User: The target is a putative non-specific serine/threonine protein kinase from Rosaceae.

Target sequence: MVYDHCIAHLSASLSPPLHFLDSITPNQTIKDGDVLVSSRKLFVLRFFSPGNSGKSYVGVWYNKVPERTSVWVANRDNHVNDSFGLLVIDADGGLVIYGKDRKLPLWSANVTLSSPKNSVAKLLDTGNFVLFENGRSLWEGFDYPSNTMLPLMKIGLNR

Starting binder: MKVKFNEPFPTELAEFVAQFAFALAFHFIMKHGYKKVTATYPVDGEEYTLILTRKSEDTLELTIKTKDQERTQTVKIKDVQ

Co-folded model of the target and the binder:
Amino acid sequence: MVYDHCIAHLSASLSPPLHFLDSITPNQTIKDGDVLVSSRKLFVLRFFSPGNSGKSYVGVWYNKVPERTSVWVANRDNHVNDSFGLLVIDADGGLVIYGKDRKLPLWSANVTLSSPKNSVAKLLDTGNFVLFENGRSLWEGFDYPSNTMLPLMKIGLNR
Amino acid sequence: MKVKFNEPFPTELAEFVAQFAFALAFHFIMKHGYKKVTATYPVDGEEYTLILTRKSEDTLELTIKTKDQERTQTVKIKDVQ
């Protein structure tokens, strides 16, 4: 596998290694234009706006797809009305999406963090987006298959 | 994570979507204790059915079907990376 595409500069140009981030910590945010890229560069997470609607969502996408097919959308039911959306780790919601005013969350993972300083939200090479606290998974995007945007993918679960 | 498919797919995209469907099915089996997960999805005008079944503590059975073809392989859980 050749490591030679999709390089983002996360520090000053004097830094030798250039990597896309696959995660955020509480001191980091994802805004419109920012990208998380899974470790093997299979998936990306970013804000996107379908057509010219002005409606914005956080989604996970195949990194190498010529056809744009999102695999999961966080705020599927509650879009951001502008391009000033913010995805952050928050003690009271775990993972939260805010709009421009930063007051009311438009979407929340609805988990409370006991030790927010020890948390990380990471995009895995499976396409799963996972909130960890103290190394343990507290919330996973894969637990919400109804948020999957692959049209016509149907999941049957049998005990 | 990545599973090794015993037989190739017609396109890189078909394999990629199968890997995703496998990862999602595996998640529900391993985390939520489901015994069988079925994913049905279109790729390149072809409808795929991926079925992952827990056969034992150590093994899964993976079946992938299309209109004209069906293939089955055993997957050892320790080999899923």

All structures and outcomes here are computed predictions, not experimental measurements.

The first mutant carries L24T and K35A. The binder's helical L24 rests against the target's F142 and I155, while its strand residue K35 pairs backbones with the target's N158. Which way does binding move?

Model: Predicted binding deteriorates relative to the baseline, the best design so far. A35 keeps the backbone bond, but T24 only grazes its partners. Small, polar threonine probably underfills this hydrophobic spot, though neither edit is isolated.

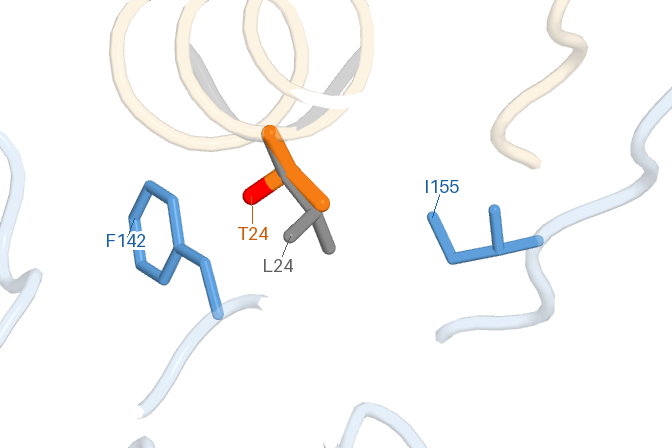
L24T beside target F142 and I155, with the old side chain gray, the new one orange and target residues blue. Dashes in these pictures mark polar contacts in a single prediction; the text counts only contacts that most of the models share.

User: Does the binder bind better with H27K and P42M? H27 lies against target E140 and F142 and hydrogen-bonds to D143; P42 touches target L152.

Model: No, it is predicted to bind far worse. The binder cannot be placed reliably, so the new contacts and the cause are unknown.

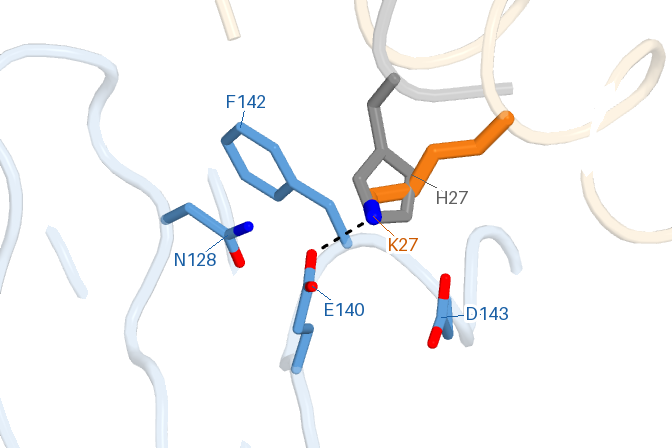
H27K near target E140, F142 and D143.

User: Are F20M and K35F likely to be harmful? F20 nestles among target F43, V71, F142, L150 and M153; K35 makes its backbone bond.

Model: Yes, likely harmful. F35 keeps that bond and leans on target N158 and R159, but M20 retains only F43 and V71. A flexible chain may fill this hydrophobic patch less well than a ring.

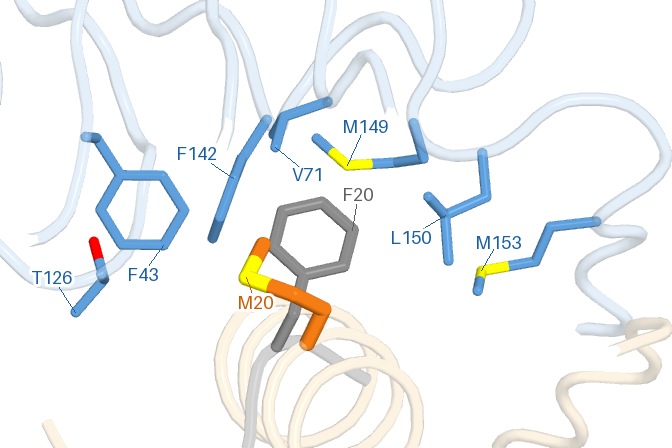
F20M among target F43, V71, F142, L150 and M153.

User: Would you expect L24R and K31F to destabilise the complex? L24 meets target F142 and I155; K31 forms salt bridges with target E140 and D143.

Model: Yes, severe destabilisation is predicted, and no dependable pose emerges. Putting a charge among hydrophobic residues and removing the salt bridges could each contribute.

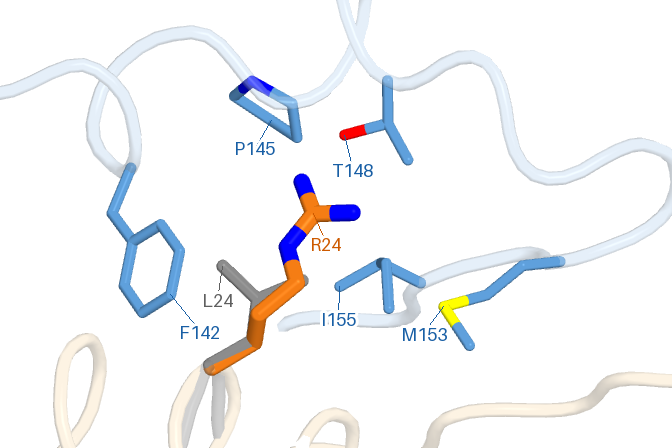
L24R overlaid on the baseline pose, near target F142 and I155.

User: Would E12A and F20Y hurt the binder's grip? Helical E12 has no steady contact, and F20 occupies the patch around target F43 and F142.

Model: No, they are predicted to improve it, and this mutant becomes the baseline. A12 makes no steady contact either. Y20 keeps F43, V71, F142 and L150 but loses M153. The ring still fits, yet these contacts do not explain the gain.

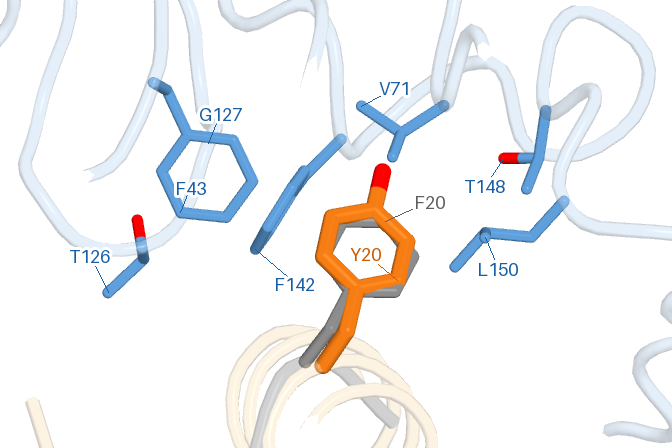
F20Y among target F43, V71, F142 and L150.

User: Which way does binding go with L24F and Y34G? L24 contacts target F142 and I155, and the binder's loop residue Y34 lies along target L157, N158 and R159.

Model: Sharply downward, in the prediction. F24 trades I155 for P145 and T148, while G34 scarcely reaches N158. Binder L13, F16 and V17 gain contacts, but H32 loses its bond to target R159. Extra bulk at 24 and the missing ring at 34 may shift the fit.

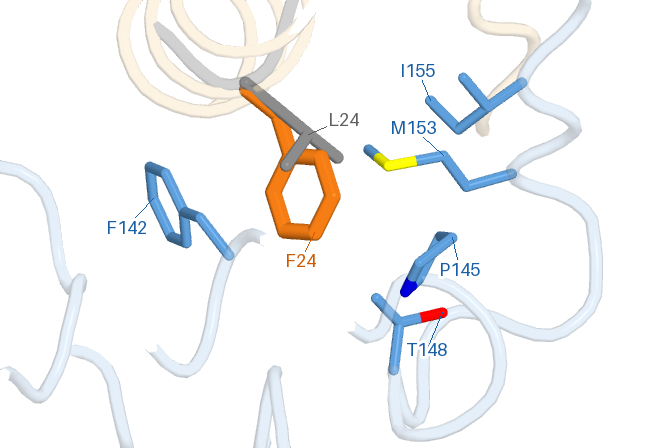
L24F near target F142, P145, T148 and I155.

User: Is binding better with F28R and A39S? Helical F28 covers target P145 and L157; strand residue A39 touches target M153.

Model: No, modelled binding is much worse. R28 only brushes its surroundings, and S39 only skims target K154. Both edits put polar groups against hydrophobic partners, which probably costs packing.

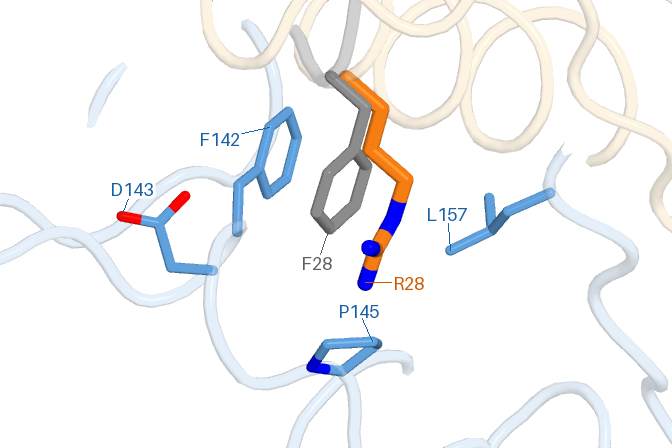
F28R near target F142, D143, P145 and L157.

User: Are F16N and L24I likely to do harm? Helical F16 sits against target F43 and Y62, and L24 against F142 and I155.

Model: Yes, the prediction is weaker binding. N16 keeps only Y62, while I24 keeps both partners. Lost hydrophobic surface at 16 could be responsible, as could isoleucine's poorer suitability for a helix.

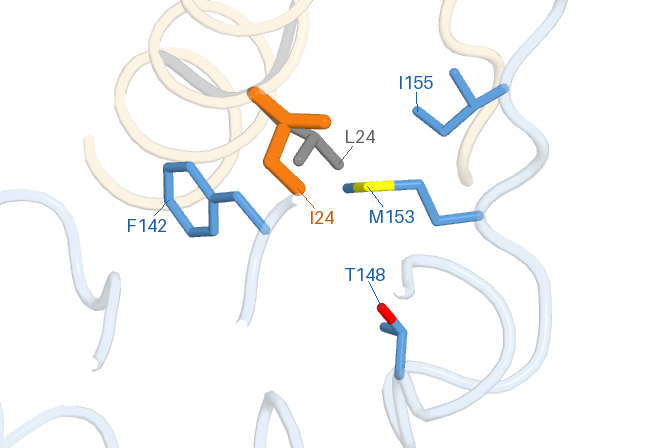
L24I beside target F142 and I155.

User: Would A23S and H27W destabilise the complex? Helical A23 touches target T126 and F142; H27 hydrogen-bonds to target D143.

Model: Yes, it is likely to be greatly destabilised. S23 loses F142, and W27 bonds to E140 instead of D143. Binder K31 also loses its D143 salt bridge, suggesting that the large ring disturbs this polar network.

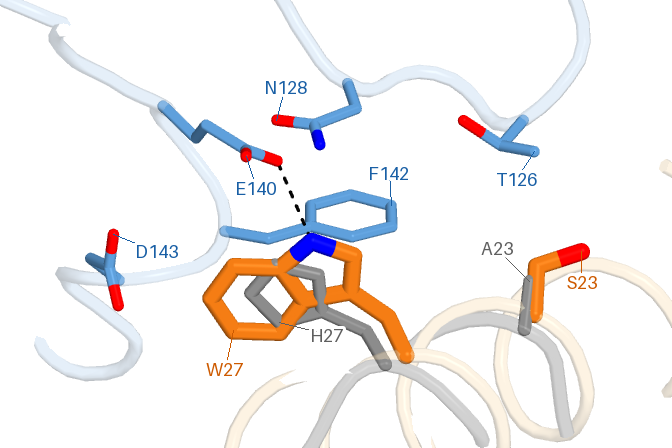
H27W and A23S near target T126, E140, F142 and D143.

User: Would K31H and V37A hurt the grip? K31 pairs with the target's acidic E140 and D143, and strand residue V37 touches target L157.

Model: Yes, the predicted grip weakens considerably. H31 hardly reaches E140, and A37 only grazes G156 and L157. Shorter and mostly uncharged, histidine is probably a poor substitute in those salt bridges.

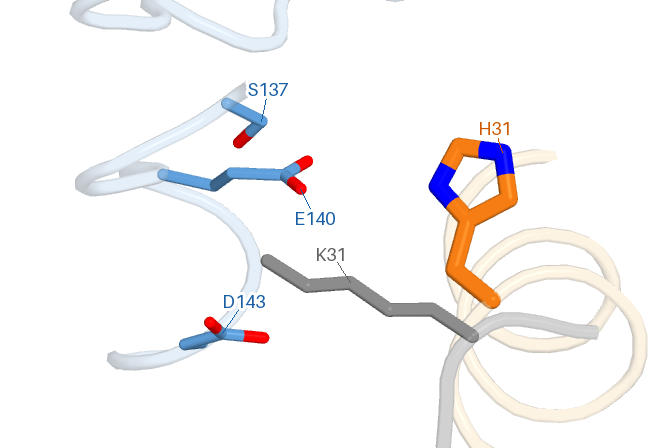
K31H near target S137, E140 and D143.

User: What direction does binding take with H27M and Y34W? H27 bonds to target D143, while Y34 lies along target L157 to R159.

Model: Computed binding deteriorates steeply, with no trustworthy placement of the binder. Methionine cannot replace histidine's hydrogen bond, and tryptophan may be too bulky, but their effects cannot be separated.

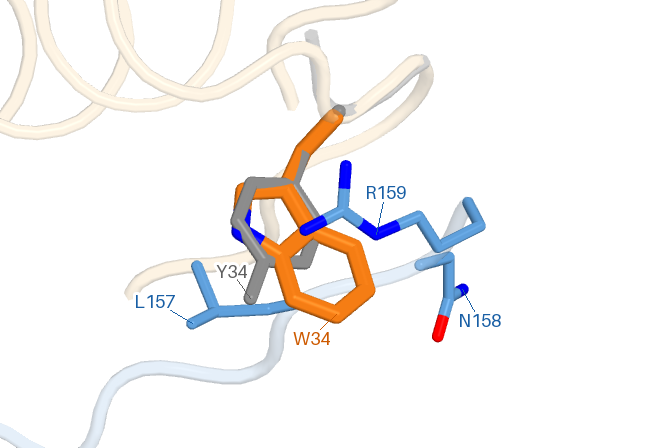
Y34W overlaid on the baseline pose, beside target L157, N158 and R159.

User: Does it bind better with H27T and Y34E, replacing the same rings beside target D143 and R159?

Model: No, the prediction is far worse, and the pose is again uncertain. Threonine may be too short to reach D143, and glutamate lacks tyrosine's broad face.

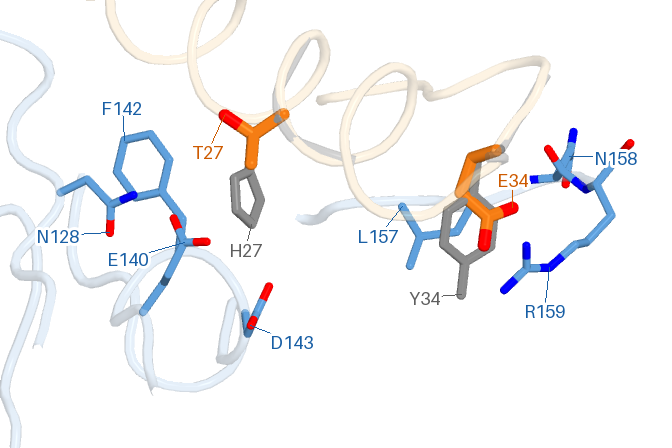
Y34E and H27T overlaid on the baseline pose, near target E140, D143, L157 and R159.

User: Are V37S and T40Q likely to be harmful? V37 touches target L157, and T40 pairs backbones with target K154.

Model: No, likely neutral. Both new residues make only faint contact, while binder F16 picks up target L42 and K64, perhaps compensating. This tolerance at 37 hints that K31H drove the loss seen with V37A. The baseline stays.

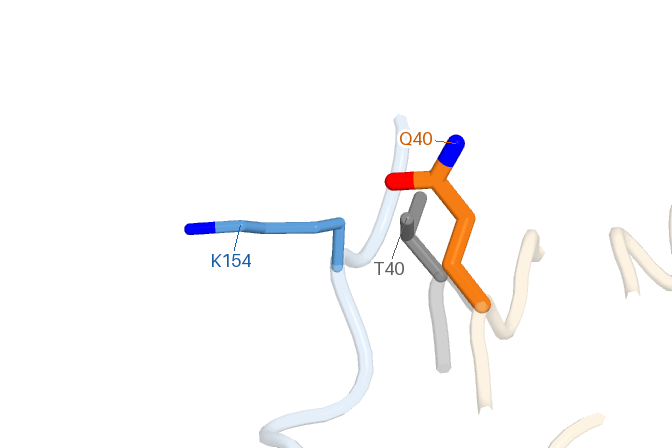
T40Q beside target K154.

User: Would G33A and A39L destabilise the complex? The binder's loop residue G33 just brushes target R159, and A39 touches target M153.

Model: No, the complex is likely stabilised, and this becomes the baseline. A33 remains peripheral, while L39 reaches target I155. Binder F28 takes over L24's contact with I155, and L13 and V17 meet target V65 and Y62. Leucine plausibly fills hydrophobic space, though G33A may contribute.

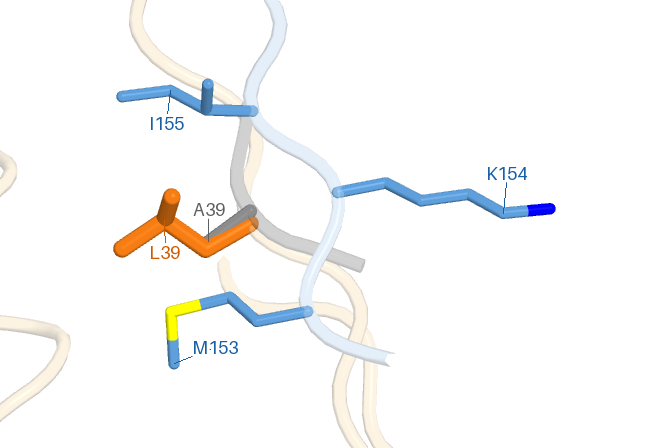
A39L beside target M153, K154 and I155.

User: Would F16L and V17H hurt the grip? In this baseline, F16 touches target L42 and V65, and its helical neighbour V17 touches target Y62.

Model: No, the modelled grip improves, so both edits carry forward. L16 contacts V65 and Y62, with a backbone hydrogen bond to Y62. H17 also hydrogen-bonds to Y62 and reaches L150. These bonds probably outweigh binder L13 losing V65.

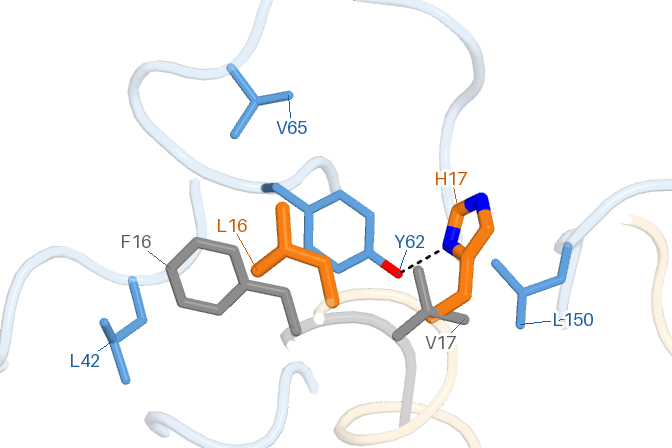
F16L and V17H near target L42, Y62, V65 and L150.

User: Which way does binding move with Y20F and A33I? Y20 now contacts target F43, Y62, V71, F142 and L150 and hydrogen-bonds to V71's backbone; A33 skims target R159.

Model: No real change is predicted, so the baseline stays. F20 loses the hydrogen bond and exchanges L150 for T148 and M149, while I33 stays peripheral. The ring seems to matter more than its hydroxyl.

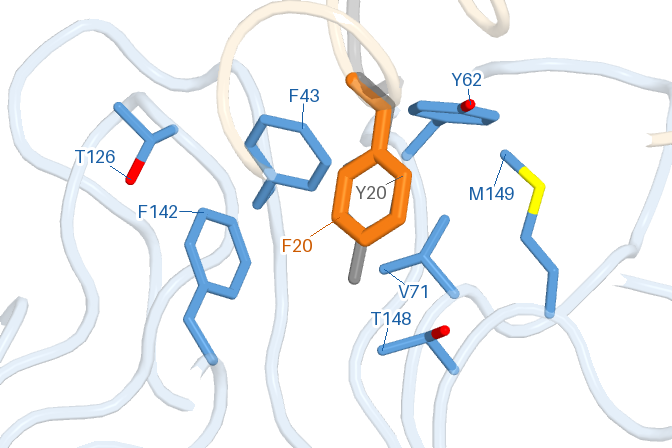
Y20F among target F43, Y62, V71, F142, T148 and M149.

User: Is binding better with Y20K and A33W? Y20 fills that same patch, and A33 sits at the edge by target R159.

Model: No, predicted binding is far worse. K20 loses F43, F142 and the V71 hydrogen bond, and binder A23 loses F142 too. W33 still hardly touches the target, so a charged chain replacing the ring is the likelier cause.

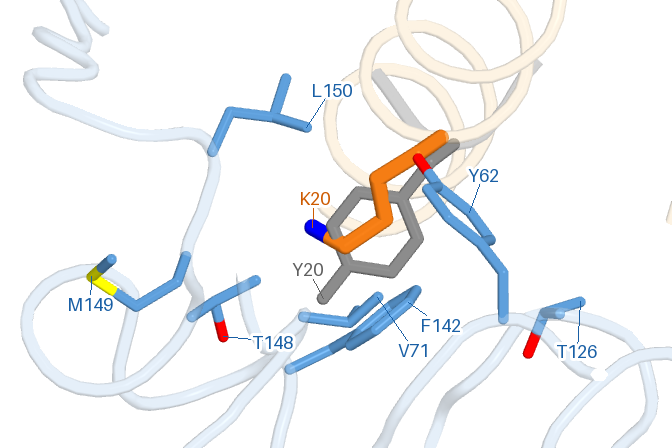
Y20K among target Y62, V71, F142 and L150.

User: Which design is best overall, and what does this target want?

Model: The best carries E12A, F16L, V17H, F20Y, G33A and A39L. It is predicted to bind far better than the start, with a confidently modelled interface.

Its sequence: MKVKFNEPFPTALAELHAQYAFALAFHFIMKHAYKKVTLTYPVDGEEYTLILTRKSEDTLELTIKTKDQERTQTVKIKDVQ

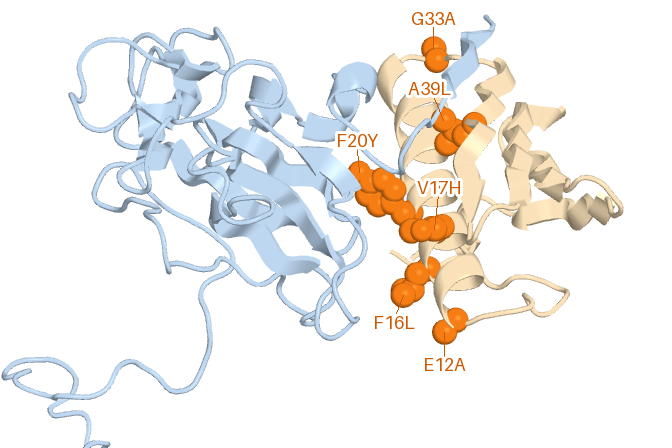
The final complex, with the target pale blue, the binder pale orange and side chains that differ from the start as orange spheres.

The predictions favor a helix and a strand working together, though paired edits leave individual contributions uncertain. On the binder's helix, they favor tyrosine or phenylalanine at 20 against target F43, V71 and F142, with A23, L24 and F28 continuing the hydrophobic face. L16 and H17 suit target Y62. Binder H27, K31 and H32 supply hydrogen bonds and salt bridges to the target's acidic E140 and D143.

Beyond the helix, they favor binder Y34 along target L157 to R159, strand backbone pairing with target K154, G156 and N158, and leucine at 39 against target M153 and I155. Binder positions 33, 37 and 40 appear more forgiving.

They disfavor charged side chains at 20, 24 and 28, polar ones at 16 and 39, and replacing L24, H27, K31 or Y34: every mutant that changes one of those four is predicted to bind worse.